Q: What chemical problem does this site pose?

A: The target, an ABM domain-containing protein from Pseudomonadota, presents a largely helical surface where leucines and prolines lie close to lysine, glutamate and histidine. An antibody Fv has to cover the greasy parts while satisfying the polar ones. All structures and outcomes here come from computation and have no experimental confirmation.

Q: The target sequence is: MFLLLAELNAAPSATREVENILKGLVEVARSESGNLAYAVHRQQESATAFVLYELYRDRAACNEHLASTPVQQALKRFEHLLAAPPRIVFCDTVAAAGVG

The starting Fv is: VH: QVHLQQSGAELMKPGASVKISCKATGYSETFVFQEWVKQRPGHGLEWLGEIFIVSGTIHYNEKFKGKATFTTDTSSNTAYMQLSSLTSEDSAVYYCSRIDIITFMRYWGQGTSVTVSS VL: DIVMTQATPSIPVTPGESVSISCRSNKSDENSESFQDVYWFLQRPGQSPRLLIFRTSPGRSGVPDRFSGSGSGTAFTLRISRVEAADVGIYFCLQEVDFPKTFGAGTKLELK

How are residues labelled?

A: H: and L: mark the antibody's heavy and light chains, and unprefixed residues belong to the target. Numbering is sequential along each chain. Each variant is built on the current lead and compared with it.

Q: Is the H:p.Ile101Leu + L:p.Arg55Trp variant predicted to bind worse than the starting design?

A: Yes, worse. In the starting design, H:Ile101 in CDR-H3 rests on Leu75, and L:Arg55 in CDR-L2 hydrogen-bonds to the backbone of His80. The variant has no reliable placement on the target, and the swaps' effects cannot be separated here.

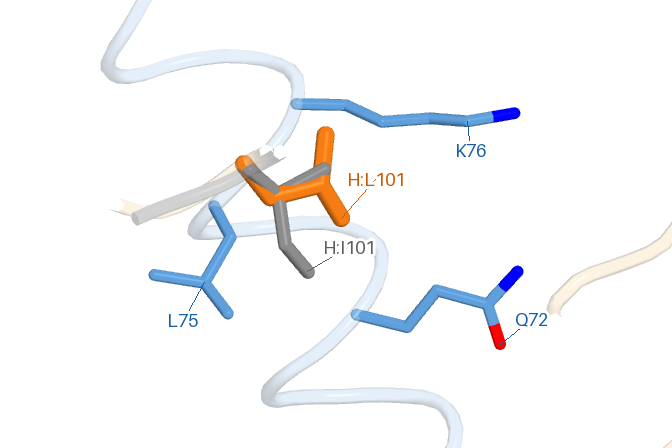
H:p.Ile101Leu near Gln72, Leu75 and Lys76, with the old side chain gray, the new one orange and target residues blue. Here and below, any dashes link polar atoms that lie close in one sampled model; some don't hold up in repeat predictions, and the text doesn't count them.

Q: Does H:p.Phe52Leu + L:p.Glu33Arg + L:p.Phe35Gln improve predicted binding?

A: No, it makes it worse. Aromatic rings are removed from Gln72 (H:Phe52, CDR-H2) and Arg77 (L:Phe35, CDR-L1), while L:Glu33, which has no stable contact, reverses charge. Lost packing may matter, but the modelled complex is too uncertain to tell.

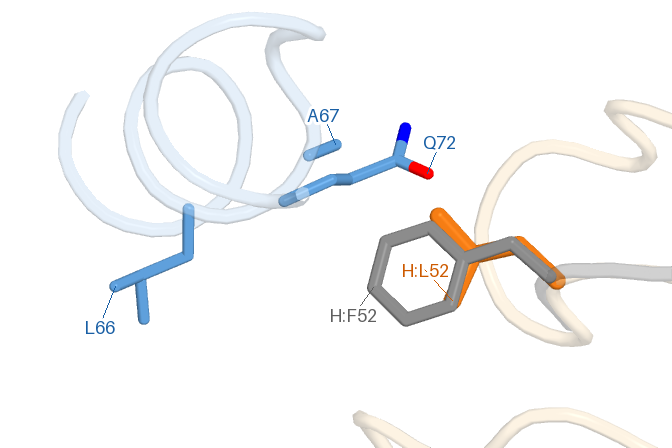
H:p.Phe52Leu overlaid on the earlier pose, with Leu66, Ala67 and Gln72.

Q: How would you describe the predicted impact of H:p.Ile101Leu alone?

A: Negative, most likely. Leucine is as greasy as isoleucine but branches farther from the backbone, so its shape may suit Leu75 less well in this version of the loop. No dependable binding geometry emerges.

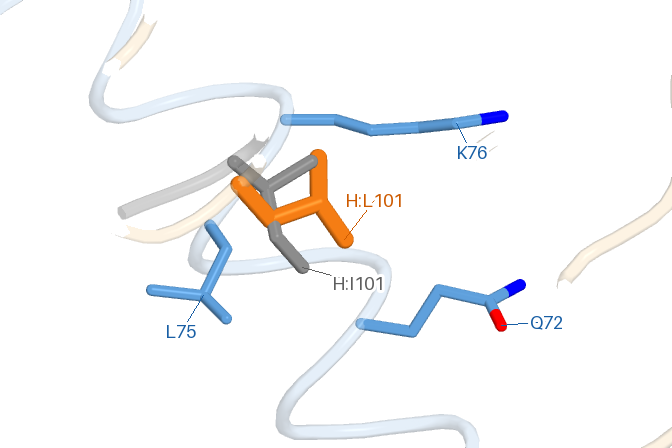
H:p.Ile101Leu with Gln72, Leu75 and Lys76.

Q: Is H:p.Phe104Met expected to bind worse?

A: Yes, worse, with an uncertain placement. H:Phe104 in CDR-H3 covers Phe78, Glu79, Leu82, Ala84, Pro85 and Pro86. A slim, flexible methionine probably cannot replace a flat ring over this broad, mostly nonpolar patch.

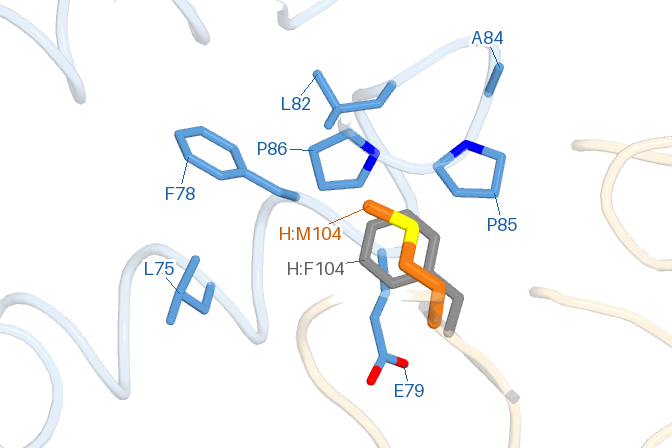
H:p.Phe104Met with Phe78, Glu79, Leu82, Pro85 and Pro86.

Q: Does H:p.Ile101Leu + H:p.Ile102Leu + H:p.Phe104Trp improve predicted binding?

A: Yes, greatly, and this becomes the current lead. H:Trp104 covers the same patch with a larger ring. H:Leu102 adds Leu75 to its contact with Ile88, and H:Leu101 now reaches Gln72 and Lys76 as well as Leu75.

The Fv repositions, and L:Arg55 gains hydrogen bonds to the backbone of Glu79 and Leu82, although the H:Arg106–Glu79 salt bridge and H:Ser55–Gln72 hydrogen bond go. No single swap can take the credit, and the setback from H:p.Ile101Leu alone suggests that these neighbours need to fit together.

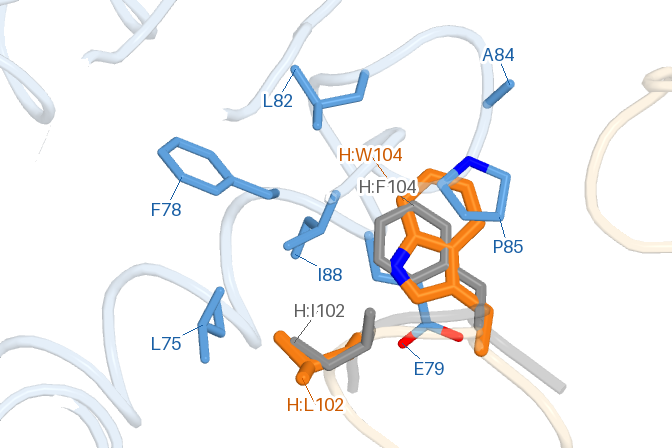
H:p.Phe104Trp and H:p.Ile102Leu with Leu75, Phe78, Leu82, Pro85 and Ile88.

Q: What is the predicted impact of H:p.Phe52Tyr + H:p.Ser55Phe + L:p.Arg55Ala?

A: Strongly negative, most likely. In a shifted complex, H:Tyr52 trades Lys76 for Ala67, and H:Phe55 lies against Asn63 and Ala67. Alanine cannot make the hydrogen bonds that L:Arg55 offers the backbone of Glu79, His80 and Leu82. That loss is a plausible cause, though the added CDR-H2 bulk may contribute.

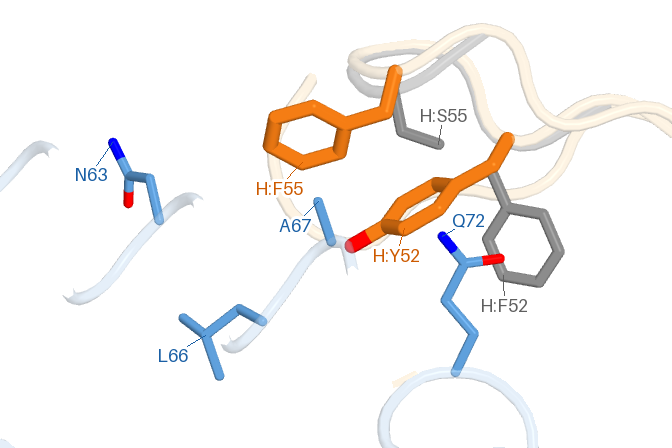
H:p.Phe52Tyr and H:p.Ser55Phe with Asn63, Ala67 and Gln72, the old binder overlaid on the new pose.

Q: Is H:p.Arg106Ser + L:p.Asp37Leu + L:p.Tyr39His predicted to bind worse?

A: Yes, far worse, with no trustworthy arrangement. H:Arg106 only grazes Glu79 in the current lead, but in CDR-L1, L:Asp37 hydrogen-bonds to His80 and L:Tyr39 to Glu79. Leucine cannot make such a bond and histidine is shorter than tyrosine, so these polar target residues may be left unsatisfied.

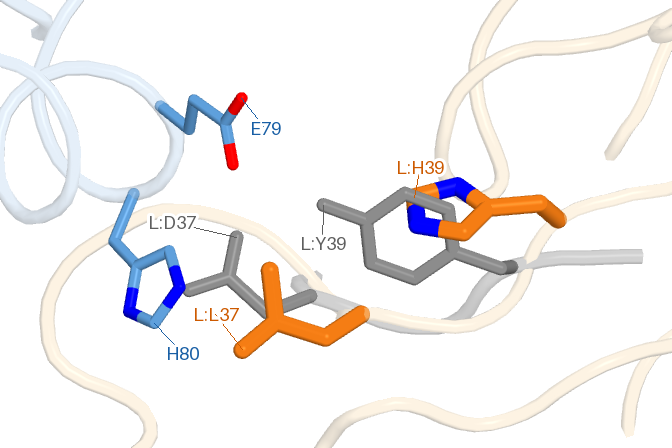
L:p.Asp37Leu and L:p.Tyr39His with Glu79 and His80.

Q: Does H:p.Phe33Arg improve predicted binding?

A: Yes, and it is carried forward. Like the phenylalanine, this CDR-H1 arginine lies against Lys76, but its charged tip also forms a salt bridge with Glu79, which probably explains the gain. The H:Ser55–Gln72 hydrogen bond returns too.

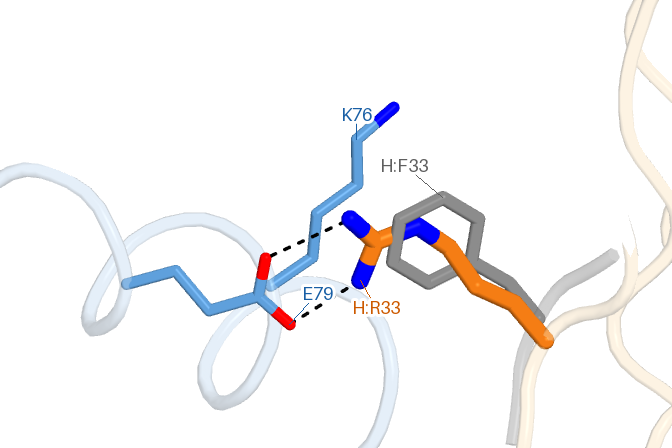
H:p.Phe33Arg with Lys76 and Glu79.

Q: How would you describe the predicted impact of H:p.Glu29Pro + H:p.Ser55Ala?

A: Very negative, most likely. Proline gives up H:Glu29's faint contact with Asn63 and constrains CDR-H1. H:Ala55 touches Ala67 but lacks the hydroxyl that bonds to Gln72. The Fv moves, H:Phe31 slides from Asn63 and Ala67 toward Leu75 and Ile88, and the H:Arg33–Glu79 bridge breaks. Either swap could be responsible.

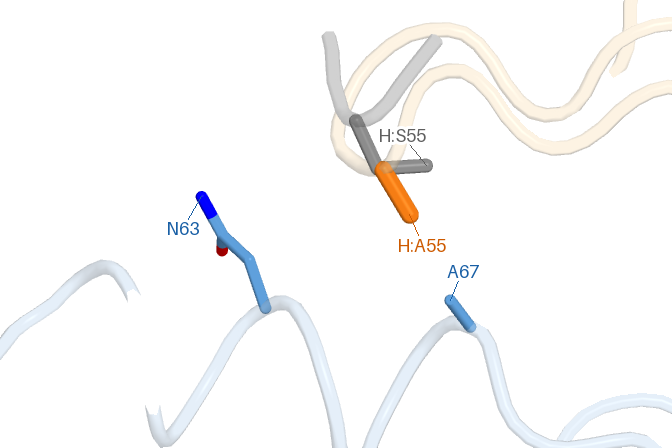
H:p.Ser55Ala with Asn63 and Ala67, the old binder overlaid on the new pose.

Q: Is H:p.Val54Asp + L:p.Tyr39Phe expected to bind worse?

A: No, better, so both swaps join the current lead. H:Asp54 in CDR-H2 keeps valine's contact with Ala67 and adds a hydrogen bond to Gln72, whose amide suits a carboxylate. L:Phe39 loses the tyrosine's contact with His80. The new bond is an appealing explanation, but neither swap is tested alone.

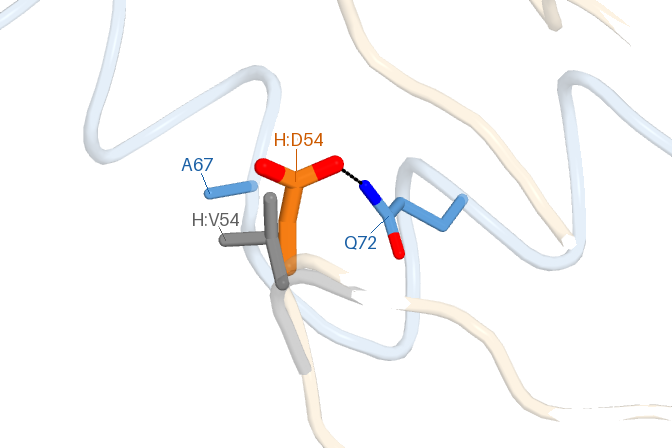
H:p.Val54Asp with Ala67 and Gln72.

Q: Does H:p.Ile99Lys improve predicted binding?

A: No, it makes it much worse. Where the CDR-H3 isoleucine just brushes Glu79, lysine forms a salt bridge. However, H:Arg33 now sits near the like charge of Lys76, and both H:Asp54 and H:Ser55 lose their bonds to Gln72. Crowded positive charge may cost more than the bridge returns.

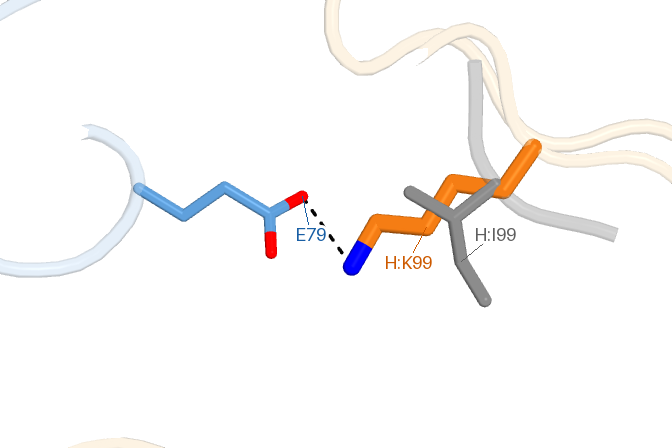
H:p.Ile99Lys with Glu79.

Q: What is the expected impact of H:p.Phe31Gly + H:p.Thr103Arg?

A: Strongly negative, most likely. Glycine removes the CDR-H1 ring that covers Asn63, Leu66 and Ala67, while H:Arg103, like the threonine, only skims Pro85. The Fv settles differently, losing the H:Arg33–Glu79 and H:Glu50–Lys76 salt bridges. The ring may help hold it in register, though the arginine's effect is not separated.

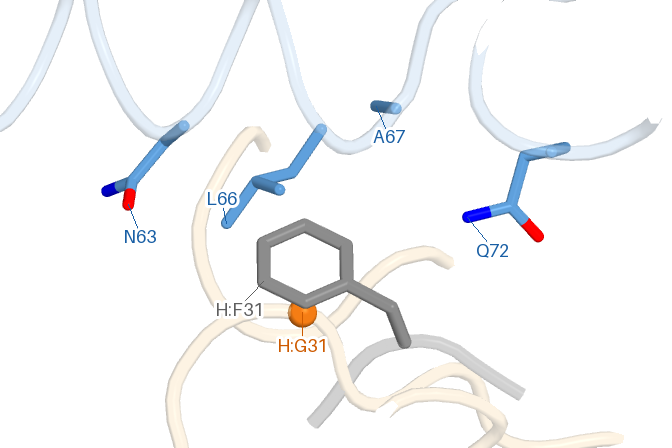
H:p.Phe31Gly with Asn63, Leu66, Ala67 and Gln72.

Q: Is H:p.Ser55Gly + H:p.Leu102Phe + L:p.Arg55Glu predicted to bind worse?

A: Yes, far worse, and its placement is unresolved. Glycine cannot keep H:Ser55's bond to Gln72, and phenylalanine may be too bulky where H:Leu102 meets Leu75 and Ile88. Glutamate cannot donate L:Arg55's hydrogen bonds to the backbone of Glu79 and Leu82. Any of these could hurt.

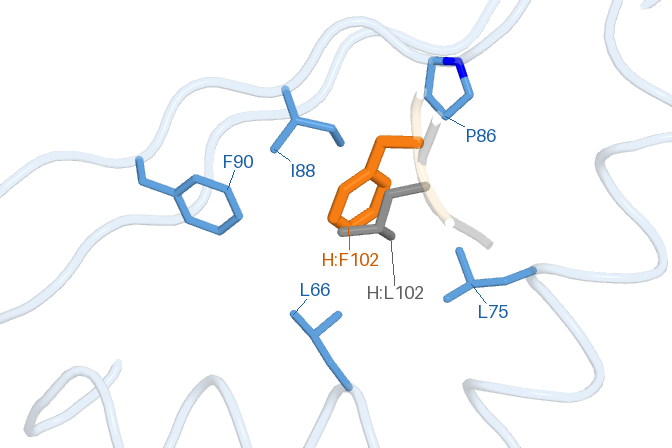
H:p.Leu102Phe with Leu66, Leu75, Pro86, Ile88 and Phe90.

Q: Does L:p.Asn31Leu improve predicted binding?

A: No, it makes it worse. Neither side chain at this CDR-L1 position stays in touch with the target. Nearby L:Phe35 loses Ala11 while H:Arg33 regains Lys76, but these contacts do not clearly explain the decline.

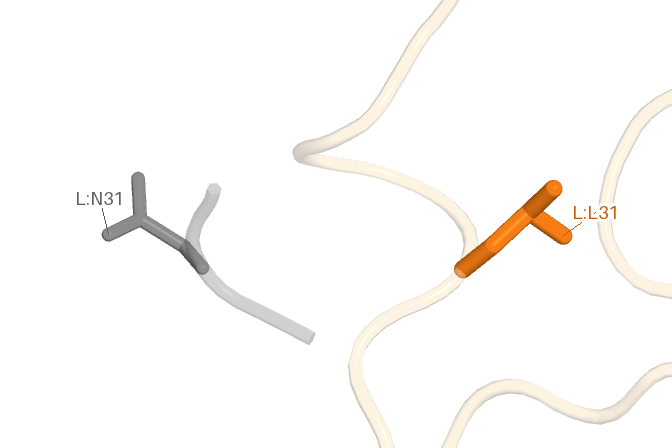
L:p.Asn31Leu, the old binder overlaid on the new pose, with no target residue close enough to draw.

Q: How would you describe the predicted impact of L:p.Phe35Gln?

A: Negligible, most likely, and the current lead stays. The ring's contacts with Ala11, Leu82 and Ala83 give way to a glancing one with Ser13, while L:Val97 picks up His80. That packing appears dispensable or readily offset.

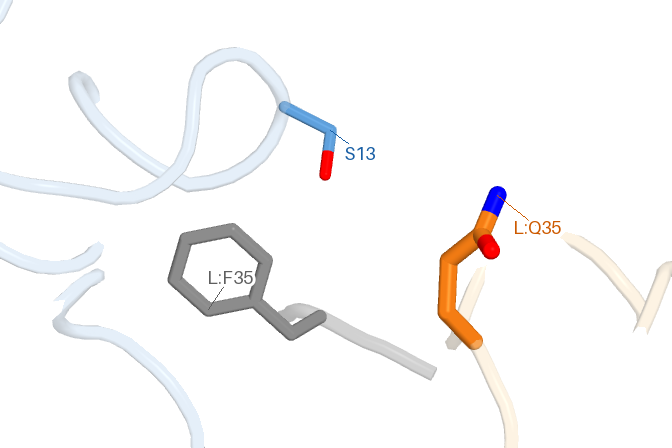
L:p.Phe35Gln with Ser13, the old binder overlaid on the new pose.

Q: Is H:p.Glu50Gln expected to bind worse?

A: Yes, far worse, with no convincing complex. H:Glu50 in CDR-H2 forms a salt bridge with Lys76. Glutamine is similar in size but neutral, which suggests that the negative charge itself matters.

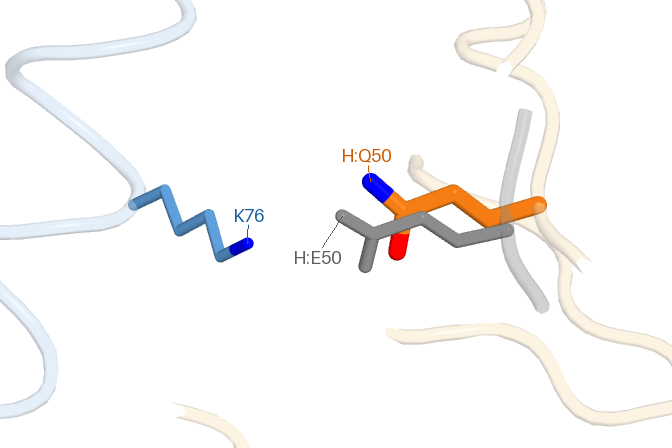
H:p.Glu50Gln with Lys76.

Q: Does H:p.Ile99Tyr + H:p.Thr103Val + L:p.Phe54Arg improve predicted binding?

A: No, it makes it much worse. H:Ile99 and the framework residue L:Phe54 only graze Glu79, as H:Thr103 does Pro85. Extra bulk or charge near Glu79 may be disruptive, but the variant cannot be placed reliably, so the cause stays open.

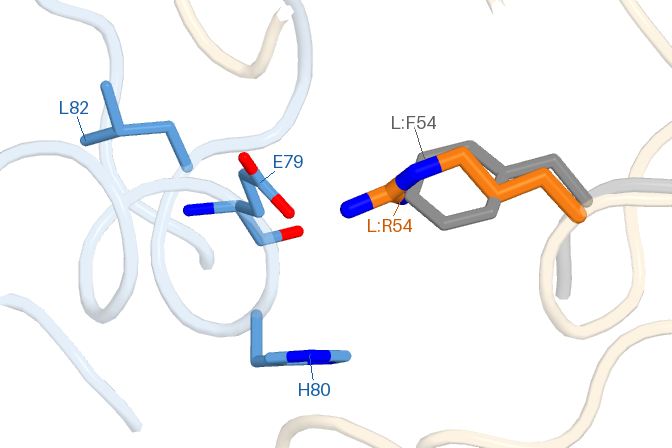
L:p.Phe54Arg overlaid on the earlier pose, with Glu79, His80 and Leu82.

Q: What is the predicted impact of H:p.Ile58Thr + L:p.Phe39Tyr + L:p.Lys101Tyr?

A: Positive, most likely, and all are kept. None of the old residues holds a stable contact, nor does H:Thr58. The restored L:Tyr39 rests on His80, and L:Tyr101 in CDR-L3 hydrogen-bonds to Lys76, offering a hydroxyl where there was a like charge. H:Arg33 and H:Leu101 also regain Lys76. Better accommodation of that lysine may help, though no swap is isolated.

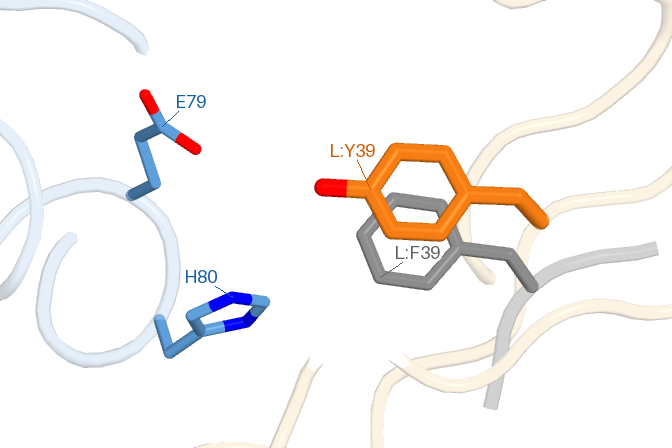
L:p.Phe39Tyr with Glu79 and His80.

Q: Which design is best overall?

A: That last variant, which has a confidently modelled interface and is predicted to bind far better than the start. It carries H:p.Phe33Arg + H:p.Val54Asp + H:p.Ile58Thr + H:p.Ile101Leu + H:p.Ile102Leu + H:p.Phe104Trp + L:p.Lys101Tyr.

Its sequence is: VH: QVHLQQSGAELMKPGASVKISCKATGYSETFVRQEWVKQRPGHGLEWLGEIFIDSGTTHYNEKFKGKATFTTDTSSNTAYMQLSSLTSEDSAVYYCSRIDLLTWMRYWGQGTSVTVSS VL: DIVMTQATPSIPVTPGESVSISCRSNKSDENSESFQDVYWFLQRPGQSPRLLIFRTSPGRSGVPDRFSGSGSGTAFTLRISRVEAADVGIYFCLQEVDFPYTFGAGTKLELK

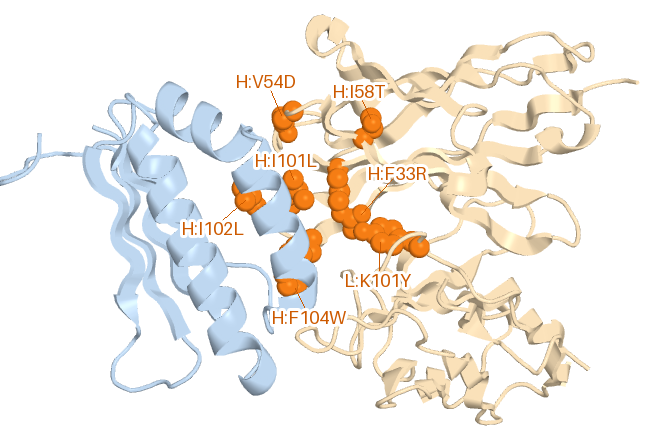
The whole final complex, with the target pale blue, the binder pale orange and side chains that differ from the start as orange spheres.

Q: What does this target want from a binder?

A: The predictions favor a hydrophobic CDR-H3, with H:Trp104 over Phe78, Leu82 and Pro85, together with H:Leu101 and H:Leu102 around Leu75. Single swaps support a positive H:Arg33 for Glu79 and a negative H:Glu50 for Lys76, although the latter bridge is not evident in the final model.

On evidence from combined swaps, they also favor rings at H:Phe31 and H:Phe52, small polar H:Asp54 and H:Ser55 for Gln72, L:Asp37 and L:Tyr39 at His80, L:Tyr101 at Lys76, and L:Arg55 donating hydrogen bonds to the backbone around Leu82. L:Phe35 tolerates glutamine.

They disfavor replacing the ring at H:104 with methionine, neutralizing H:Glu50, putting leucine at L:31, and crowding Glu79 with a lysine at H:99, even though it forms a salt bridge.